Mutating an antibody Fv against a Bermanella GST N-terminal domain-containing protein

The surface that the antibody covered was a largely helical patch, bordered by loops, on a GST N-terminal domain-containing protein from Bermanella. All structures and binding effects here were computed from modelled interfaces, not measured.

Target sequence: MEKVASGLTLYVSDTCPYCTKVKKQVKHLNIPLTIKNLDRCHIYQKELLSGGGKAQVPCLKIDRSKGVEWVYRSEQIANYMDKKFQPKAKQRQLERASG

Starting Fv: VH: DVQLQESGPGLVKPSQSLSLTCSVTGYSITSPYISNWIRQFPGNKLEWMGYILSDGKTKYNPSLKNRVSITRDTSKNQFFLKLNSVTAEDTARYYCTREQLSFDYWGQGTLVTVSA VL: DIVMTQSQKFMSTSVGDRVSITCKASQNINYFLAWYQQKPGQSPKLLIYSASKRFTGVPDRFTGSGSGTDFTLTINNMKSEDLADYFCQQEMNHPLTFGAGTKLELK

Structure prediction before any mutation:
């Protein structure tokens, strides 16, 4: 799932149940982000370890203007994605007015 | 000075377990480097056996058919190799390594002979 | 598994020669390849990482090139201390795998 300008990279592995939950949320919100699977490429393991400090998945890498943030807790990843990509109250109100 | 040193018995009988220690000085095994075991057979063929990450997670070469385990003791700055059910085909020089970009530091290696 | 093939097991050379050692990967490994030097009785020593980048302390007569599946280690102005075994190693996928090695010998 290649992404053009989100600044987001999601590190996952094949057998990680929390990764499955986060990937479902990405699909549900139609979030365009880069997914790097540690089981597919050893280099992604080295990136996560050296950048984030541990090879724990899921991990969301967030490119910010001041630097890179690494978010390791699946709940915090989910909350970030909801806050950033969930339709806002304005969109929800527009849908109610039309209904 | 970064140094890795392998130690353990040099002779192991078939069907027993091979156990080796890698003693690390000059950096912490909890630093974000990868700790590997690699062996070199007679005839010079190199085989990656597996690693343990700075957080304790492991990965192993499937060719070893679940006979291998790698553990560590962070308080002693050591990591360990155990290879079960050895045969003469396990006779090799065993190296521990540090991996950053590539395998940048190697121990001297220790010869382990599997013989009756 | 990714098979790394060094087609020349032995290469005869002379001091001052330009020597090229090849390594072929069984599938695309991008630039995720390392070269190691091993002298008799010694541990392997890292020469090149990321296909073309010299490790600290490695003389500039050693150069690495290639990407994808075809890689070359070149030694310009070969010196007697360069007589050794040379191994390539892919670091892209598990299991990590090495070539069988190329031994440089004097003519």
């Amino acid at each position: 799932m290649e992404k053009v300008a989100s600044g987001l990279t999601l590190y996952v592995s094949d057998t990680c149940p929390y990764c499955t939950k986060v990937k479902k949320q990405v699909k549900h919100l139609n979030i365009p982000l880069t997914i790097k699977n540690l089981d597919r490429c050893h280099i992604y393991q080295k990136e996560l370890l050296s950048g984030g400090g541990k090879a724990q998945v899921p991990c969301l890498k967030i490119d910010r203007s001041k630097g890179v943030e690494w978010v390791y807790r699946s709940e915090q990843i989910a909350n970030y994605m909801d806050k950033k990509f969930q339709p806002k109250a304005k969109q929800r109100q527009l849908e109610r007015a039309s209904g | 000075d970064v140094q890795l040193q392998e130690s353990g018995p040099g002779l192991v009988k078939p069907s027993q377990s091979l156990s080796l220690t890698c003693s690390v000085t000059g950096y912490s095994i909890t630093s974000p480097y990868i700790s590997n075991w690699i062996r070199q057979f007679p005839g010079n063929k190199l085989e990656w056996m597996g690693y343990i990450l700075s957080d304790g997670k492991t990965k192993y070469n499937p060719s070893l058919k679940n006979r291998v385990s790698i553990t560590r003791d962070t308080s002693k700055n050591q990591f360990f190799l155990k290879l079960n059910s050895v045969t003469a085909e396990d006779t090799a020089r065993y190296y521990c390594t540090r991996e950053q970009l590539s395998f940048d530091y190697w121990g001297q290696g220790t010869l382990v002979t599997v013989s009756a | 598994d990714i098979v790394m093939t060094q087609s020349q097991k032995f290469m005869s050379t002379s001091v001052g020669d330009r020597v090229s050692i090849t390594c072929k990967a069984s599938q695309n490994i991008n630039y995720f390849l390392a070269w190691y030097q091993q002298k008799p009785g010694q541990s392997p020593k890292l020469l090149i990482y990321s296909a073309s980048k010299r490790f600290t302390g490695v003389p500039d007569r050693f150069t690495g090139s290639g990407s994808g599946t075809d890689f070359t280690l070149t030694i310009n102005n070969m010196k007697s201390e360069d007589l050794a075994d040379y191994f390539c190693q892919q670091e892209m996928n598990h299991p990590l795998t090495f070539g069988a090695g190329t031994k440089l010998e004097l003519k």

Numbering is sequential along each chain. Binder residues are marked VH or VL, and all others belong to the target.

In the starting model, the target's His42 lay against VH Tyr51, VH Glu99, VL His94 and VL Leu96, while Lys46 formed salt bridges with VH Glu99 and VL Glu91. VH Pro32 and VH Ile34 covered Leu49. Each step mutated the running best, initially this design.

After VH Y33D + D55V, the binder was predicted to hold the target far more loosely than the running best did. VH Tyr33 in CDR-H1 had only grazed Leu49, and VH Asp55 in CDR-H2 had only grazed Ala55. Such light contacts did not explain why the variant had no reliable pose. It was discarded.

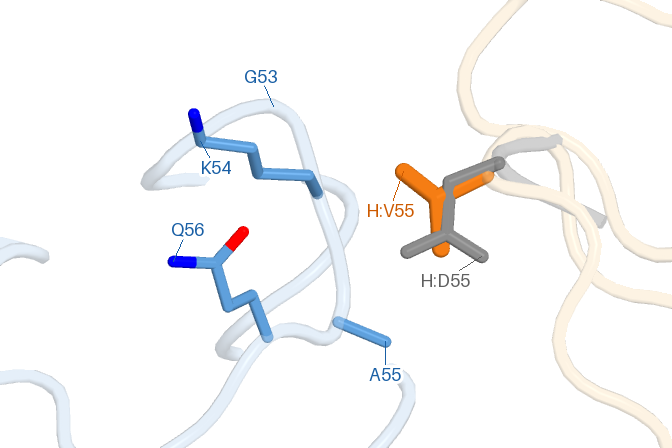
VH D55V, overlaid on the earlier pose near Gly53, Lys54, Ala55 and Gln56, with the old side chain gray, the new one orange and target residues blue. Each close-up shows one of several predicted models, with close polar atoms joined by dashes; the text goes by what most predictions agree on, which may be fewer bonds.

The predicted affinity conferred by VL M92Q trailed far behind that of the running best. VL Met92 in CDR-L3 had made a backbone-to-backbone hydrogen bond with His42. Glutamine could in principle do the same, so that contact did not explain why the complex could no longer be modelled with confidence. Methionine stayed.

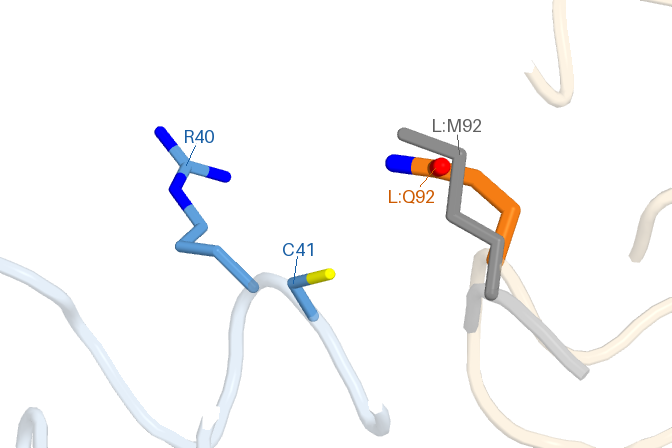
VL M92Q, overlaid on the earlier pose near Arg40 and Cys41.

Had the binder taken on VH P32Y + Y33N + D55L and VL L96F, the expected result would have been a large loss of binding. VH Pro32 had rested on Leu49 and VL Leu96 on His42. Aromatic rings may have crowded those sites, but with no dependable pose and several mutations at once, the cause remained open. None was kept.

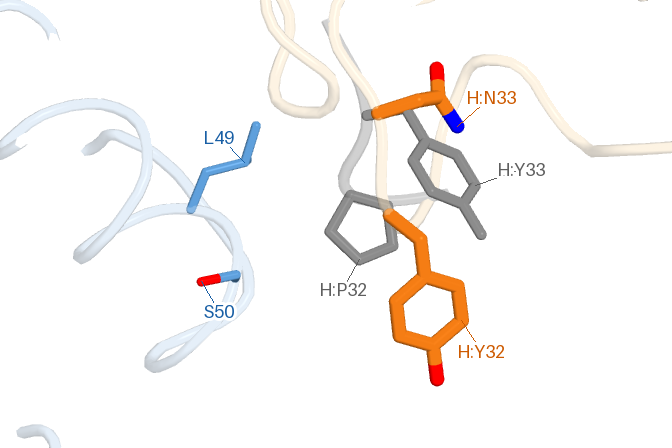
VH P32Y + Y33N, overlaid on the earlier pose near Leu49 and Ser50.

After VL N93L, the modelled binder held the target more tightly than the running best did. VL Asn93 in CDR-L3 had only skimmed Arg40, Cys41 and His42, whereas leucine packed against Arg40 and Cys41. Cysteine and the hydrocarbon stem of arginine both offer nonpolar surface, which probably suited leucine. VH Leu53 also reached Ala55, VH Lys59 bonded to the Asp39 backbone and VL Met92 to the Ile43 backbone, although VH Tyr51 lost its hydrogen bond to Gln45. This became the running best.

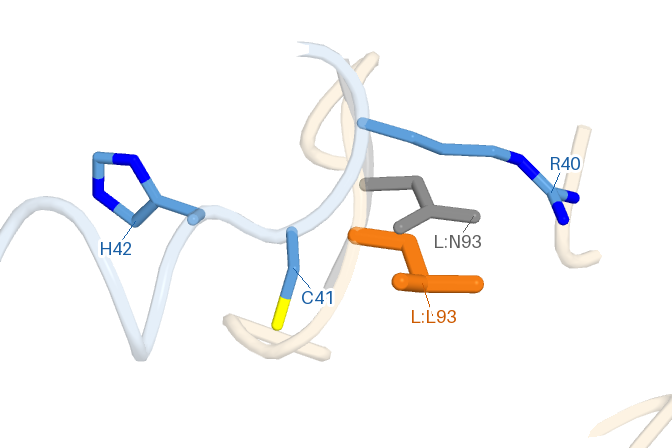
VL N93L beside Arg40, Cys41 and His42.

The computed affinity with VL N30E trailed that of the running best. Neither side chain at this CDR-L1 position touched the target consistently. VH Tyr51 regained its bond to Gln45 and VH Leu53 left Ala55, but these indirect shifts offered no clear explanation. The mutation was dropped.

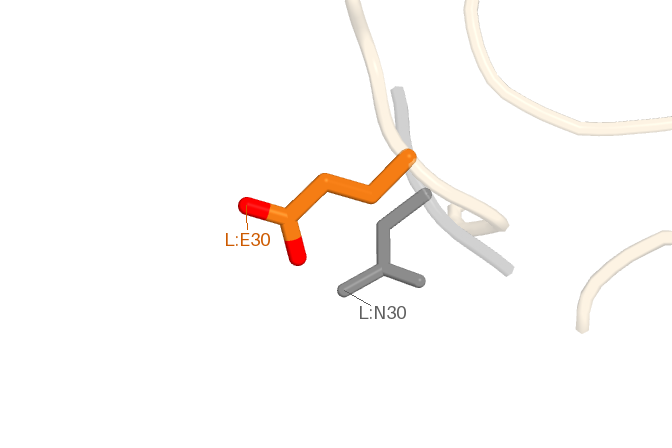
VL N30E, with no target residue close enough to be drawn.

Adopting VH E99W and VL F32L + L93E + L96N would have brought a large predicted loss of binding. VH Glu99 in CDR-H3 had hydrogen-bonded to His42 and paired with Lys46, and tryptophan lacked its negative charge. The VL mutations altered residues lying against Ile43, Arg40, Cys41 and His42. Any of these could have contributed, and no trustworthy pose emerged. The set was rejected.

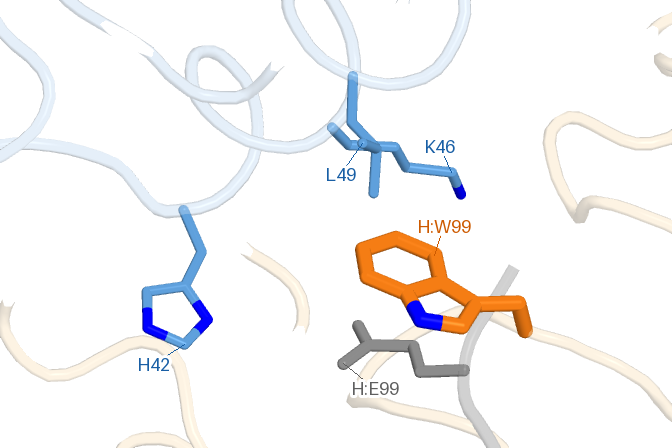
VH E99W beside His42, Lys46 and Leu49.

After VH S102Q and VL M92I + L93D + H94Y, the predicted hold was much looser than that of the running best. VH Ser102 had merely brushed Lys46, but the VL residues had lined the stretch from Asp39 to Ile43. Putting aspartate on leucine's nonpolar patch may have been costly, though the uncertain pose allowed no firm assignment. The running best stood.

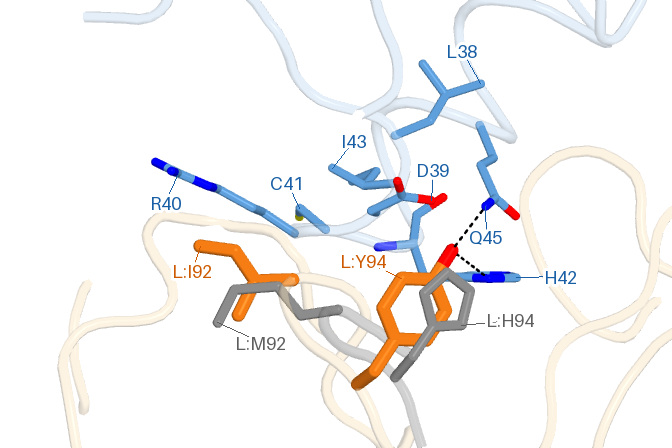
VL H94Y + M92I beside the target stretch from Leu38 to Ile43, and Gln45.

The affinity predicted for VH E99I + L101I fell far short of the running best. Isoleucine could not reproduce the salt bridge from VH Glu99 to Lys46, and its branching may have disturbed the backbone at VH position 101, which had bonded to the same lysine. The model gave no reliable placement, and the pair was set aside.

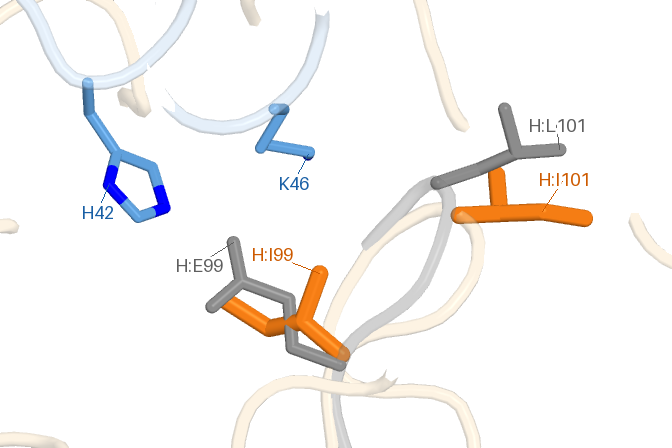
VH E99I + L101I, overlaid on the earlier pose near His42 and Lys46.

Had the binder acquired VH I34T + E99L and VL E91R + L96M, the computed result would have been a severe loss of binding. Both acidic partners of Lys46 were removed, one for an arginine likely to repel it. Residues covering Leu49 and His42 changed too, and no convincing pose remained to separate the effects. Nothing was carried forward.

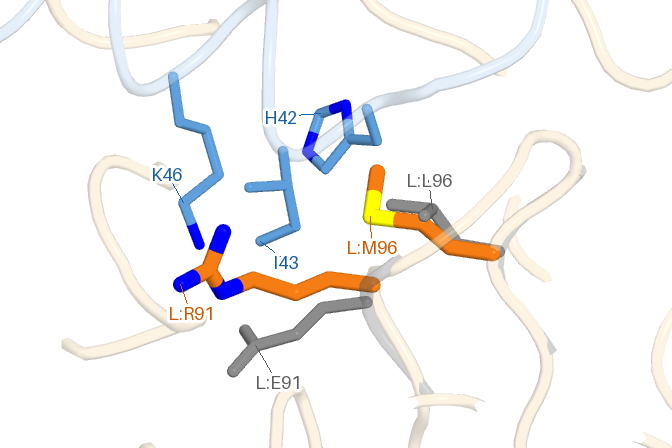
VL E91R + L96M, overlaid on the earlier pose near His42, Ile43 and Lys46.

After VH S54N and VL H94T, the binder was expected to grip the target more tightly than the running best did. VH Ser54 in CDR-H2 had hardly touched Leu49, while the longer asparagine hydrogen-bonded to the backbone of Gly53. VL Thr94 only grazed His42, giving up histidine's packing and hydrogen bonds around Asp39, Arg40 and His42.

Elsewhere, VH Ile34 met Lys46, VL Phe32 met Cys41 and VH Tyr51 bonded to Gln45 again, while the contacts with Ala55 and the Asp39 and Ile43 backbones gained with VL N93L disappeared. The smaller threonine may have let the Fv settle differently, but neither mutation was tested alone. Both entered the running best.

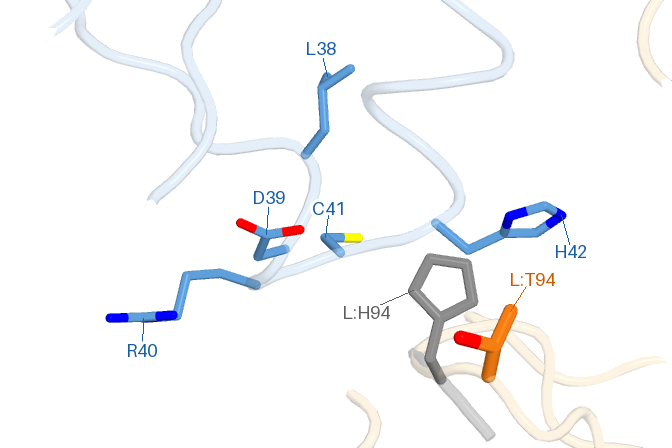
VL H94T beside Leu38, Asp39, Arg40, Cys41 and His42.

The modelled affinity with VH E99Y + L101P and VL F32L + M92I lagged far behind the running best. Tyrosine removed a charge facing Lys46, proline constrained a backbone that had bonded to it, and leucine replaced the ring lying on Cys41 and Ile43. These were only possible causes, since the pose was unresolved. The variant was discarded.

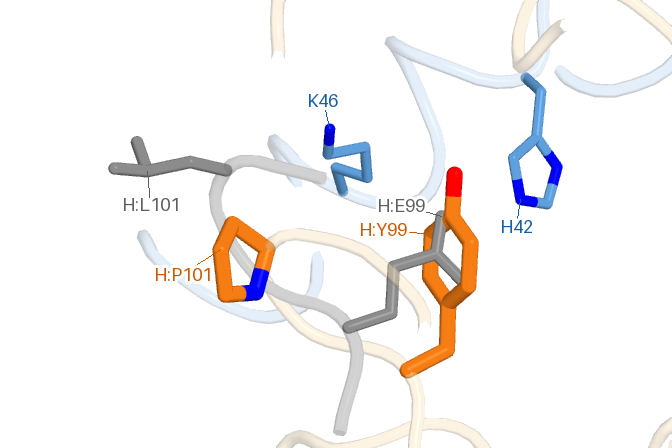
VH E99Y + L101P beside His42 and Lys46.

Taking on VH Q100D would have meant a large predicted loss of binding. VH Gln100 in CDR-H3 had made a backbone hydrogen bond with Lys46, but aspartate scarcely reached that residue. A short acidic side chain next to VH Glu99 may have shifted the loop, so a nearby lysine did not guarantee a useful charge pair. Glutamine stayed.

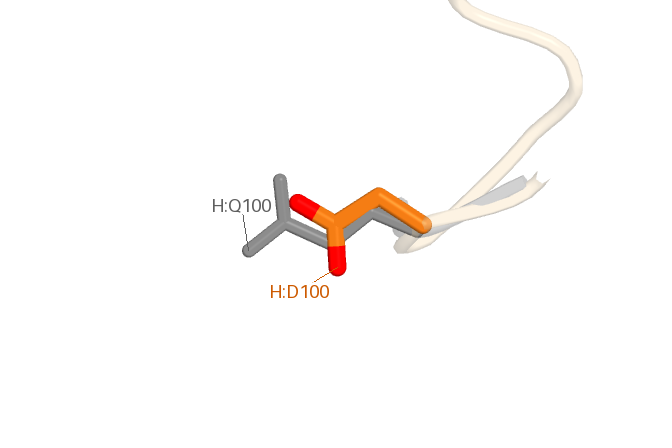
VH Q100D, with no target residue close enough to be drawn.

After VL M92Q was tried again, the binder was predicted to hold on about as tightly as the running best did. Glutamine preserved the backbone bond with His42 and added a hydrogen bond to the Arg40 backbone, without a net benefit. The contrast with its earlier result suggested dependence on background, perhaps on the changed neighbors VL Leu93 and VL Thr94. It was not adopted at this step.

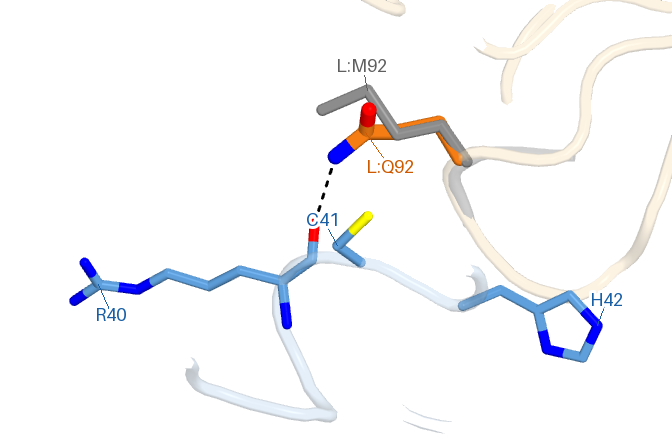
VL M92Q beside Arg40, Cys41 and His42.

The computed affinity conferred by VH Q100G and VL M92Q roughly equalled that of the running best. VL Gln92 bonded as before, and VH Gly100 kept the backbone bond to Lys46, although VH Ile34 slipped off that lysine. The VH Gln100 side chain thus seemed dispensable, which suggested that aspartate had introduced a problem of its own. The running best was unchanged.

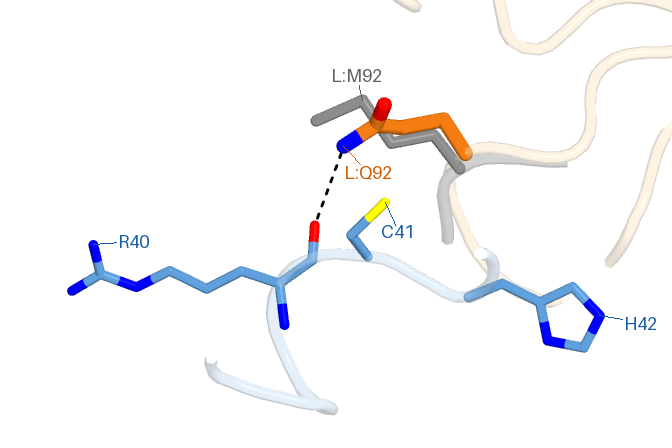
VL M92Q beside Arg40, Cys41 and His42.

Had the binder taken on VH P32F + Y33H + E99M and VL M92W, a steep loss of binding would have been expected. Phenylalanine replaced the compact proline against Leu49 and Gly53, methionine removed the VH salt bridge to Lys46, and tryptophan added bulk near His42. Without a credible pose, none could be singled out, and all were dropped.

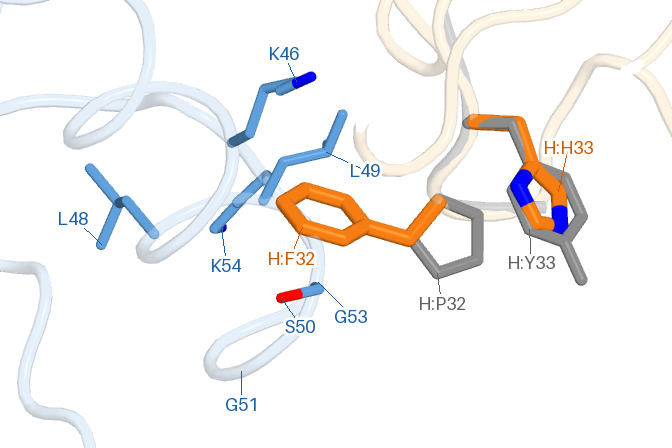
VH P32F + Y33H, overlaid on the earlier pose near Lys46, Leu49, Ser50 and Gly53.

After VH S31G and VL Y31P + F32Y + M92Q, the predicted hold was tighter than that of the running best. VL Tyr32 packed against Cys41 and Ile43 as phenylalanine had, and VL Gln92 again bonded to the Arg40 and His42 backbones. Neither position 31 made lasting target contact, before or after. Since VL M92Q alone had been neutral on this background, the gain probably involved the other mutations, perhaps through loop shape, but the contacts did not show how. The whole set was carried forward.

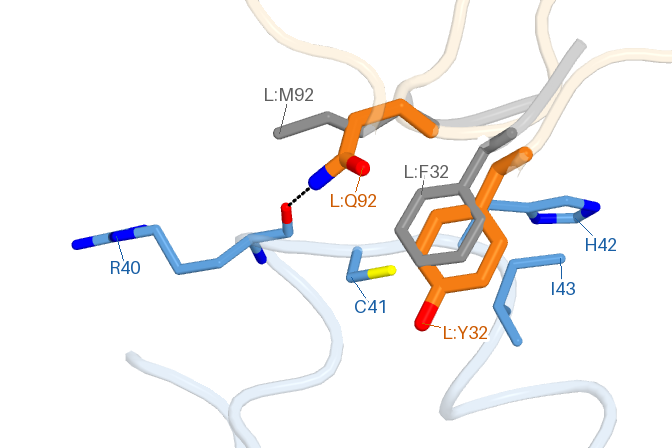
VL M92Q + F32Y beside Arg40, Cys41, His42 and Ile43.

The predicted affinity with VH L101E about matched that of the running best. Glutamate kept leucine's backbone hydrogen bond with Lys46 and formed no salt bridge, consistent with a position that contributed through its main chain. Leucine was retained.

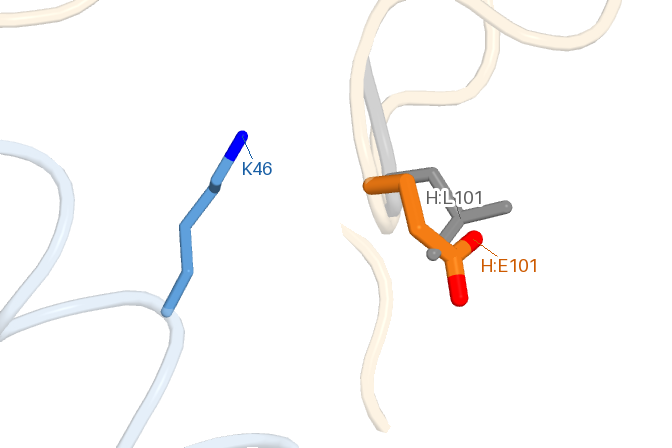
VH L101E beside Lys46.

The overall best design carried VH S31G + S54N and VL Y31P + F32Y + M92Q + N93L + H94T. It had a confidently modelled interface and was predicted to bind far better than the starting Fv.

Final Fv: VH: DVQLQESGPGLVKPSQSLSLTCSVTGYSITGPYISNWIRQFPGNKLEWMGYILNDGKTKYNPSLKNRVSITRDTSKNQFFLKLNSVTAEDTARYYCTREQLSFDYWGQGTLVTVSA VL: DIVMTQSQKFMSTSVGDRVSITCKASQNINPYLAWYQQKPGQSPKLLIYSASKRFTGVPDRFTGSGSGTDFTLTINNMKSEDLADYFCQQEQLTPLTFGAGTKLELK

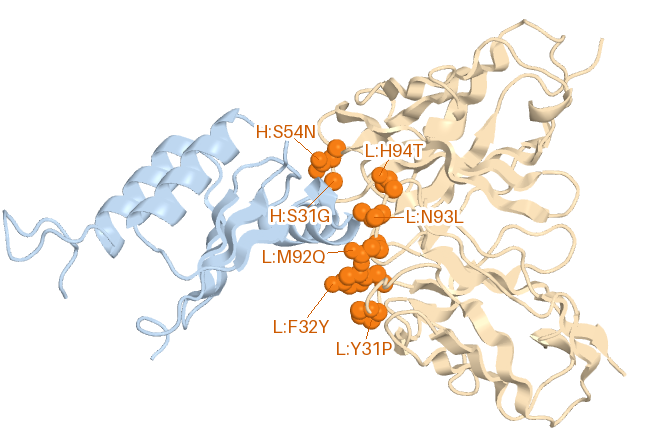
The final complex, with the target pale blue, the binder pale orange and side chains that differ from the start as orange spheres.

The predictions favored a binder built around the target's His42 and Lys46. Lys46 paired with glutamates at VH 99 and VL 91 and bonded to the backbone at VH 100 and 101. His42 took a hydrogen bond from VH Glu99 and packing from VH Tyr51 and VL Leu96. Around this center, the models favored leucine at VL 93 against Arg40, an aromatic ring at VL 32 over Cys41 and Ile43, and nonpolar VH Ile34 and VH Leu53 against Leu49 and Gln45, respectively. Amides at VH 54 and VL 92 reached exposed target backbone, and threonine sufficed at VL 94, though none was shown to help alone.

The predictions argued against aspartate at VH 100 and, less strongly, glutamate at VL 30. They also disfavored every variant that replaced VH Glu99, VH Pro32, VH Tyr33 or VL Leu96, although those replacements always came with other mutations.